The target was a plasmid stabilization protein from Alphaproteobacteria.

Target sequence: MRLGFSPSSDRDLEDIADFIATDSPARAFTYIDEIRARCFRLLDAPNGGSPRDDLRQGLRVVPFGNYLIFYRIYPGELRIERILHGARNLAAIFDNDN

Starting binder sequence: DEIDLAEEIREIVEAFRAFRRRARAAADDDDDDDDDDDDLDVSAIRILRRILRKLFERAGSGNPEELEEALAKELARALA

Predicted starting complex, target first:
């Protein structure tokens, strides 16, 4: 099984790095590296995240610091869909249309 | 201080290079130029440029040409 990052999750990572760089430029890279390492560990236990079908069918979530890592499992791929700050309005972000 | 700036640049470049090493270690045989390895490098380079630009702006050169030249030099060194 392979790890993939959606285009939206790539943008989320860039935005996180940009936000952290305001406080500590070196921490921005190390924090992104830690997020990616956490994502790779999902391959060891793909079903370890909590289901969030209320946000989107098949969506799972794991926490990392103040952020939430959202992913879905596809045939042969674990795809990171979004990486969002936990205080955000998640329902609005994922669109309430079921 | 200039010491703080130089040390901070060194830390940023070190973090960037460590990031690339871990990304390469996670990828198997994707060293082909026509494959998508460049997408990971492009994303990391964009982040590095954003961080360095913020750092130089904070240092307050006040001269846009000197800032752009310093930024270009540091980017070239990080990629060398």
């Amino acid at each position: 099984m392979r790890l993939g990052f959606s285009p939206s999750s790539d943008r989320d990572l860039e935005d996180i790095a940009d936000f952290i760089a305001t406080d500590s430029p070196a921490r921005a890279f190390t924090y992104i590296d830690e997020i990616r390492a956490r994502c790779f560990r999902l391959l060891d236990a793909p079903n370890g995240g909590s289901p969030r079908d209320d946000l989107r069918q098949g969506l799972r979530v794991v926490p990392f610091g103040n952020y939430l890592i959202f992913y879905r499992i596809y045939p042969g791929e674990l795809r990171i869909e979004r990486i969002l700050h936990g205080a955000r309005n998640l329902a609005a972000i994922f669109d309430n249309d079921n | 201080d200039e010491i703080d700036l130089a040390e901070e640049i060194r830390e940023i470049v070190e973090a960037f290079r460590a990031f690339r090493r871990r990304a390469r270690a996670a990828a198997d045989d994707d060293d082909d130029d026509d494959d998508d390895d460049d997408d990971l490098d492009v994303s990391a380079i964009r982040i590095l440029r954003r961080i360095l630009r913020k750092l130089f702006e904070r240092a307050g050169s006040g001269n846009p040409e000197e800032l752009e030249e310093a930024l270009a030099k540091e980017l070239a060194r990080a990629l060398a």

All structures and outcomes below are predictions, with no binding measurements behind them.

The first variant, I47V in binder helix 2, was predicted to be damaging. I47 had rested against target E14 and F29, whereas the valine variant could not be placed reliably on the target. Losing a methyl group may have loosened the fit in this setting. The starting design remained the current lead.

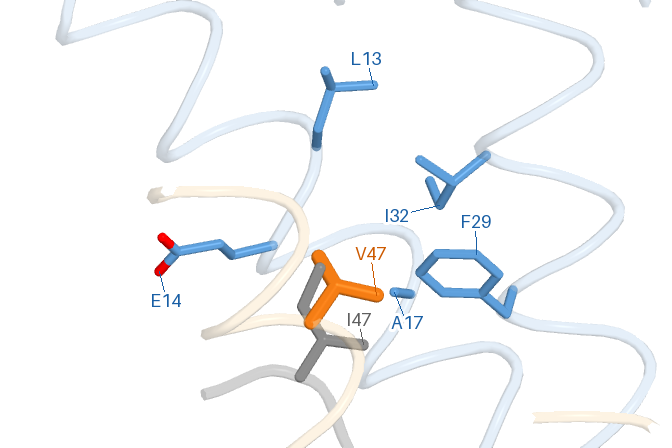
I47V near target E14, A17 and F29, with the old side chain gray, the new one orange and target residues blue. These views use one predicted model apiece and draw its polar contacts as dashes; the text counts only contacts that most of the models share.

I51V, one helical turn further along, was predicted to be advantageous and became the current lead. Valine kept the isoleucine's contacts with target A21, P25 and F29. The smaller side chain may have fitted this nonpolar patch more easily, although the contacts alone did not explain the gain.

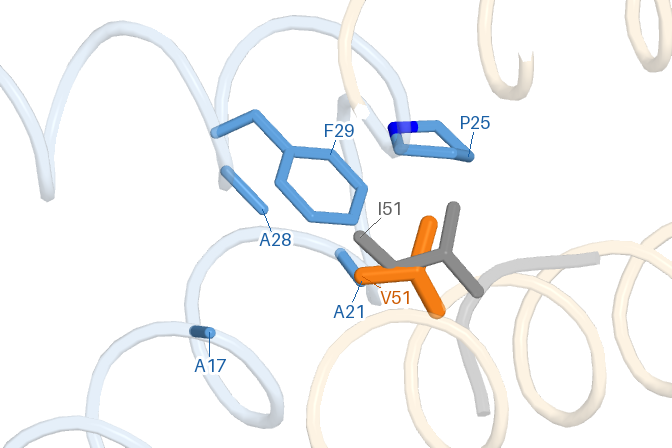
I51V beside target A21, P25 and F29.

K54N+R58L was predicted to be severely damaging and was discarded. Binder K54 had formed a salt bridge with target D18 and touched A21 and T22, while binder R58 had hydrogen-bonded to the target backbone at D23 and lain against P25. The variant's binding position was uncertain, possibly because two polar anchors were removed at once.

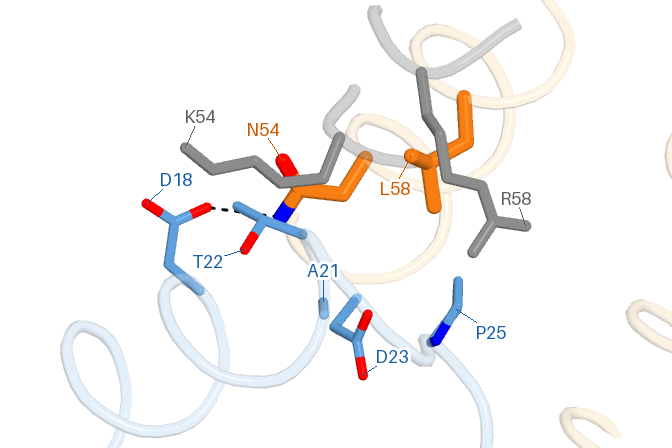
K54N+R58L near target D18, T22, D23 and P25.

A26D, in helix 1, was predicted to be tolerated, leaving the current lead in place. Aspartate retained the alanine's contact with target F40 and added a salt bridge to target R36. The cost of partly shielding a charge from water may have offset the new pairing.

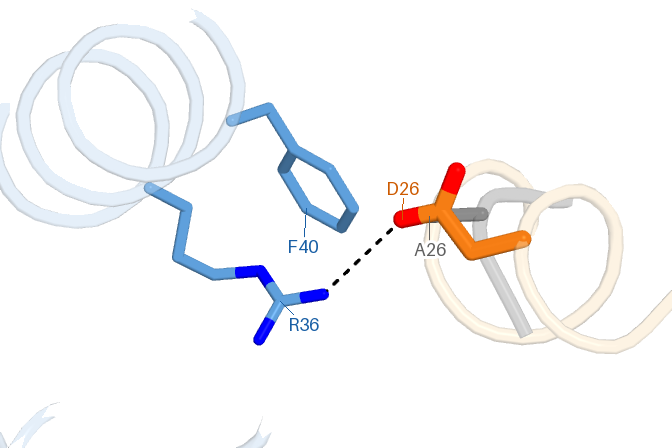
A26D beside target R36 and F40.

The combination A26D+D30Q+R50K was predicted to be advantageous and was carried forward. Binder D26 again paired with target R36. Binder D30 had made no steady contact, but Q30 reached target R2, L3 and F40 and hydrogen-bonded to the L3 backbone. Binder D32 also gained a salt bridge to target R2. At binder position 50, lysine kept only the contact with target D18, giving up arginine's interactions with target E14 and D15. The new attachment to the target strand was a plausible source of the gain, but neither D30Q nor R50K was tested alone.

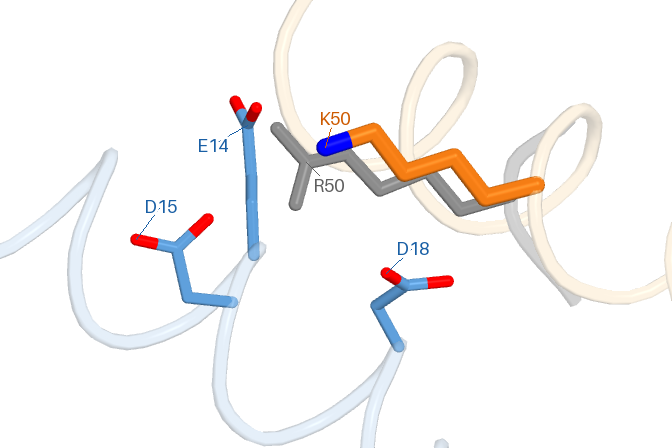
R50K near target E14, D15 and D18.

D31G+S43F was also predicted to be advantageous and became the current lead. Binder loop position 31 made no steady target contact before or after. In helix 2, S43 had hydrogen-bonded to target E14, whereas F43 lay across target D10, L13 and E14. The ring probably buried more nonpolar surface, though added loop flexibility from glycine could also have contributed.

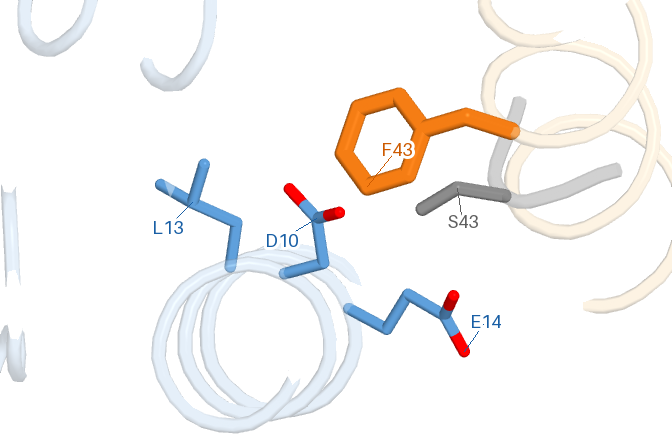
S43F against target D10, L13 and E14.

A23L+K54N was predicted to be tolerated but was not adopted. Binder L23 made fuller contact with target R36 than alanine had. Binder N54 replaced the salt bridge to target D18 with hydrogen bonds to its side chain and backbone, and still touched target A21 and T22. Elsewhere, binder K50 and V51 gained contacts while I12 and F19 lost some, so gains and losses may have balanced.

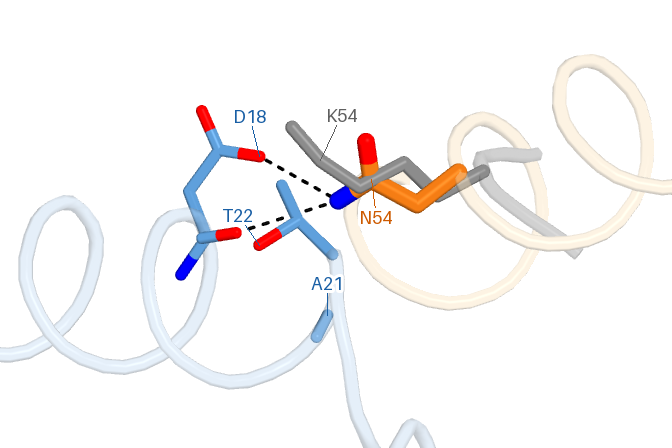
K54N beside target D18, A21 and T22.

R22Q+I47A was predicted to be advantageous, and both changes entered the current lead. Binder Q22 settled against target D33, which the arginine had by then only grazed. Binder A47 kept the contact with target F29 but released E14 and A17. Those target residues found new partners, with E14 forming a salt bridge to binder K50 and A17 meeting binder V51. The contacts of binder A15 with target F29 and of binder K54 with target D18 loosened. Alanine may have let helix 2 reseat, but the earlier valine result argued against a simple rule that smaller was better, and R22Q could have shared the credit.

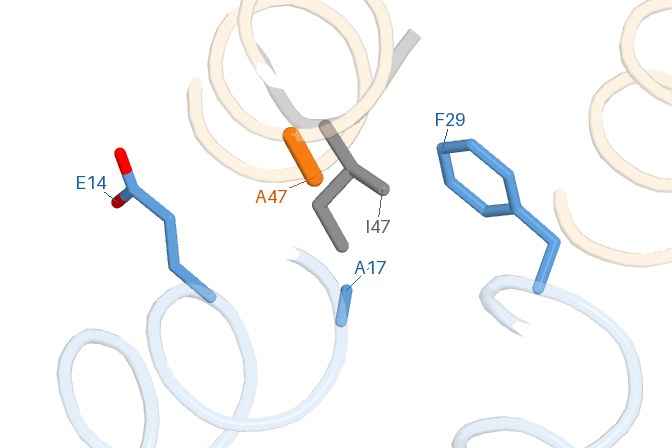
I47A near target E14, A17 and F29.

For K54N+R58L+S61I, the predicted effect was severely damaging, and the current lead was retained. Binder K54 had held target D18 through a salt bridge and a backbone hydrogen bond, touched A21 and hydrogen-bonded to T22. N54 kept none of these. Binder positions 58 and 61, previously marginal or out of contact, made no steady contacts either. Binder D32, F43 and R46 also lost interactions, suggesting a disturbance across the interface.

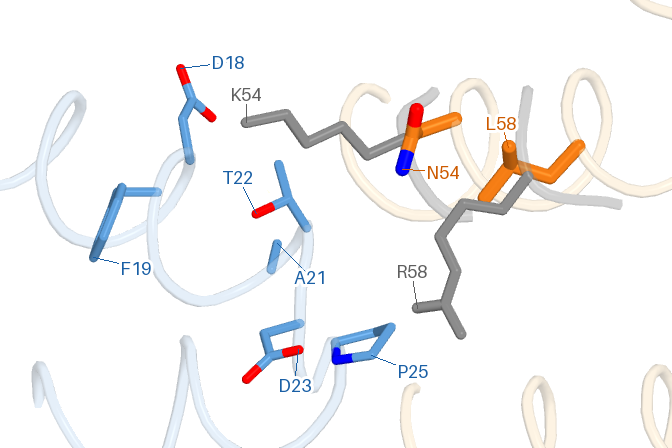
K54N+R58L near target D18, A21, T22 and D23.

A23L+K54N+L67I was predicted to be highly damaging and was dropped. No dependable binding arrangement emerged. Since the first two changes had been tolerated together earlier, either the current lead now relied more on K54, or L67I, which had no steady target contact to lose, disturbed the binder's own fold through helix 3.

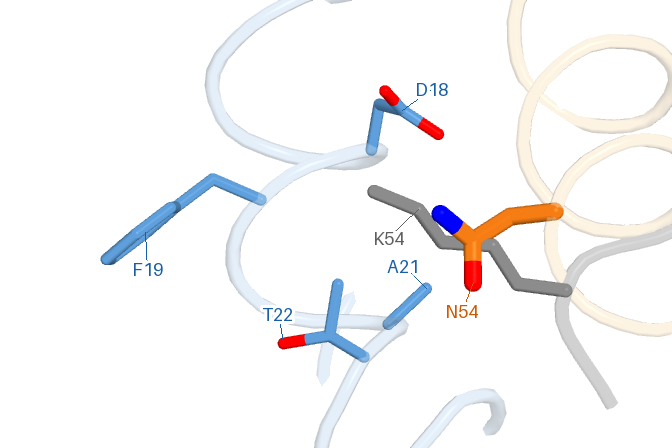
K54N near target D18, A21 and T22.

I45V+K54H+R58L was likewise predicted to be severely damaging and was rejected. Binder I45 had made no steady target contact and R58 only faint ones, making K54 the main interface residue replaced. Histidine, shorter and mostly uncharged, was probably a poor partner for target D18, but the variant's placement was too uncertain to confirm this.

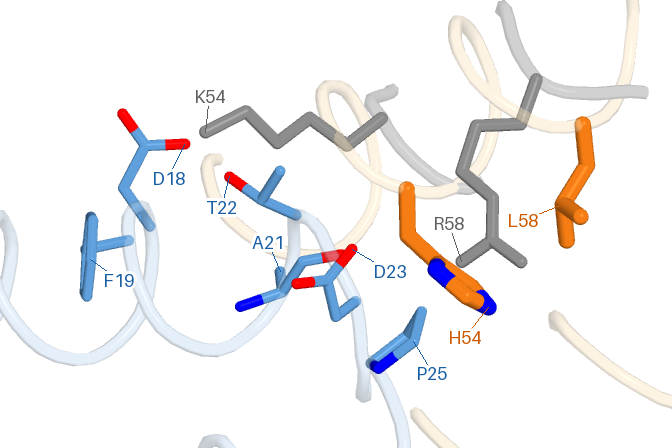
K54H+R58L laid onto the earlier design's pose, near target D18, T22 and D23.

I12V+L48M+R49I was predicted to be strongly damaging and was not kept. Binder I12 had covered target P25 and A26, and binder L48 had met target F29, while binder R49 had no steady partner. Again no reliable complex was obtained. Shortening one nonpolar side chain and making another more flexible may have weakened the packing around this patch.

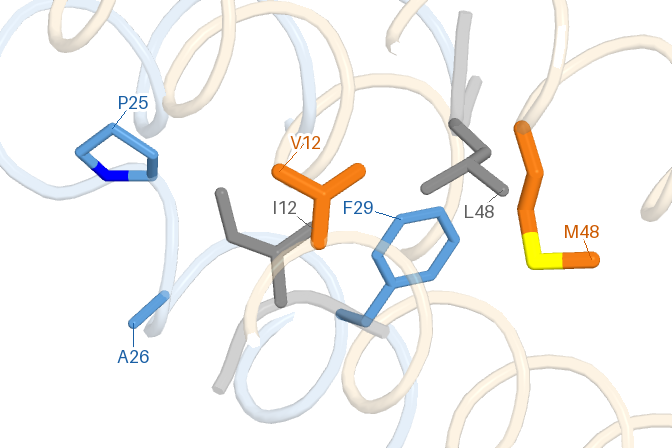
I12V+L48M laid onto the earlier design's pose, near target P25, A26 and F29.

A47I+R58L was predicted to be damaging, so the current lead stood. The restored isoleucine regained target E14 and A17, and binder A15 regained target F29. However, binder K50 lost its salt bridge to target E14, V51 lost target A17, and Q30 lost target F40. Binder L58 only brushed the target. The bulkier residue at position 47 appeared to compete with its neighbors for the same surface.

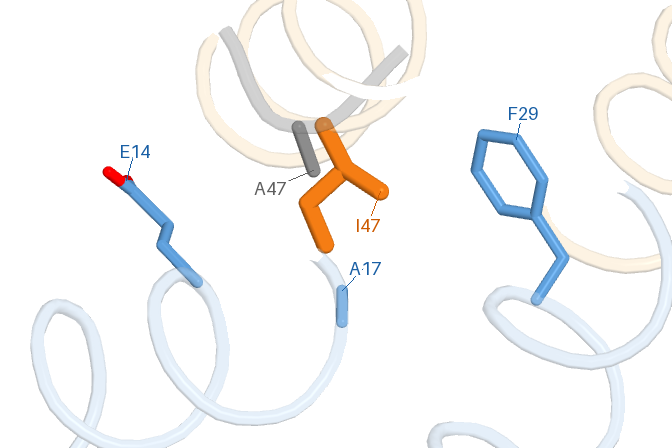
A47I against target E14, A17 and F29.

The predicted effect of I9L+A15G+D32G was severely damaging, and it too was discarded. Binder position 9 stayed out of steady contact, and G15 kept only a faint approach to target F29. In the binder loop, G32 lost the salt bridge to target R2. That loss may have combined with destabilization of helix 1 by glycine, as the small contact differences hardly explained so large a decline.

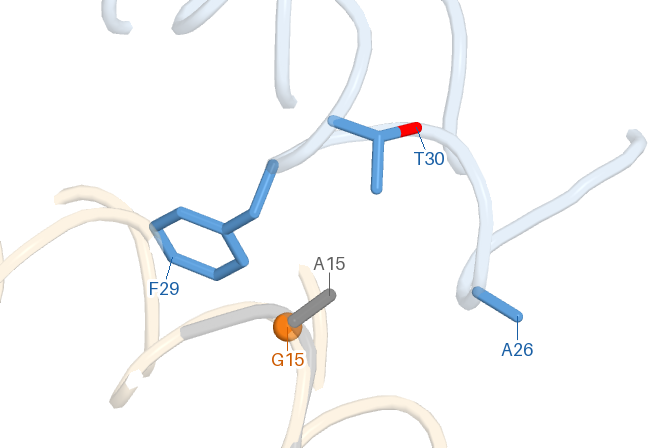
A15G near target A26, F29 and T30.

D32G+A47I+L71T was predicted to be damaging and was set aside. The salt bridge to target R2 disappeared again. Binder I47 reclaimed target E14 and A17, while binder K50 lost its salt bridge and V51 lost target A17 and A28, supporting the idea of crowding. Binder position 71 made no steady target contact, although a polar threonine could have affected the fold.

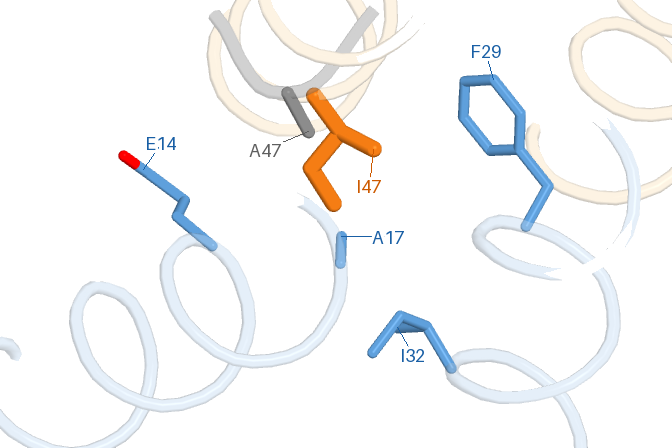
A47I near target E14, A17, F29 and I32.

I12V+K54N was predicted to be damaging and did not displace the current lead. Binder V12 preserved the contacts with target P25 and A26. Binder N54 touched target A21 and hydrogen-bonded to D18, but lacked lysine's salt bridge and its bonds to the D18 backbone and T22. This thinner polar network was the more visible explanation, though the two changes were not separated.

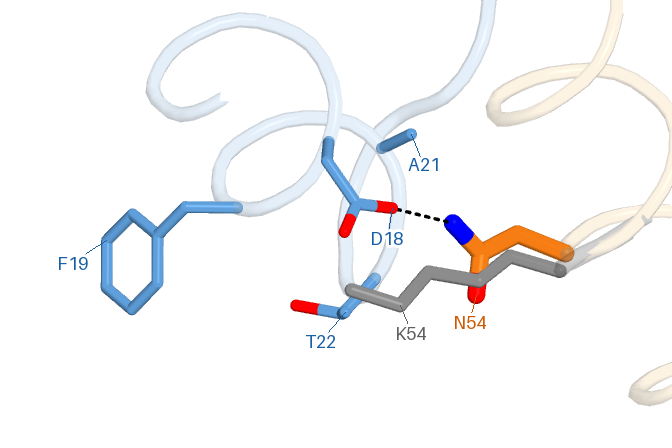
K54N beside target D18, A21 and T22.

The best design overall was the one reached with R22Q+I47A, carrying R22Q+A26D+D30Q+D31G+S43F+I47A+R50K+I51V relative to the start. It was predicted to be far better than the starting design, and its interface was modelled with confidence.

Final binder sequence: DEIDLAEEIREIVEAFRAFRRQARADADDQGDDDDDDDDLDVFAIRALRKVLRKLFERAGSGNPEELEEALAKELARALA

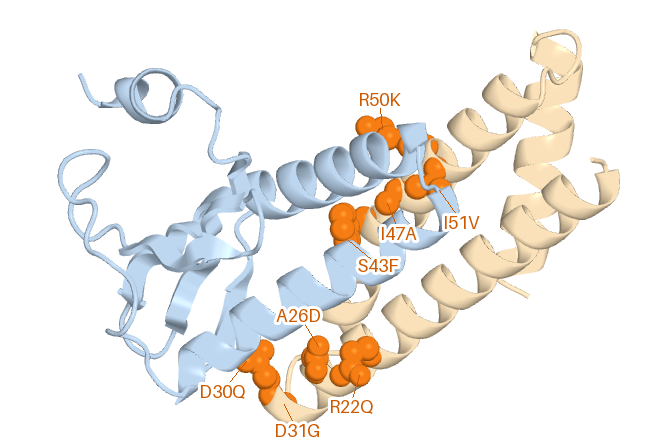
The final complex, with the target pale blue, the binder pale orange and side chains that differ from the start shown as orange spheres.

The predictions favored a nonpolar center built around target F29 and P25. Binder F16, F19, A47 and L48 met target F29, while I12, V51 and L55 met target P25. Large hydrophobic side chains served at binder positions 16, 19 and 48, with valine preferred to isoleucine at 51 and alanine present in the best combination at 47. An aromatic residue at binder position 43 extended the interface over target L13.

Around this center, the predictions favored complementary polar groups. Binder R46, K50 and K54 supplied long, positive side chains for target E14 and D18, and binder D26 and D32 supplied negative charges for target R36 and R2. Glutamines at binder positions 22 and 30 reached target D33 and the L3 backbone, respectively. The changes to avoid were valine or a return to isoleucine at 47, replacement of K54, leucine at 58, and glycine at 15 or 32. Apart from I47V, these warnings rested on combined changes, and K54N was tolerated in one setting.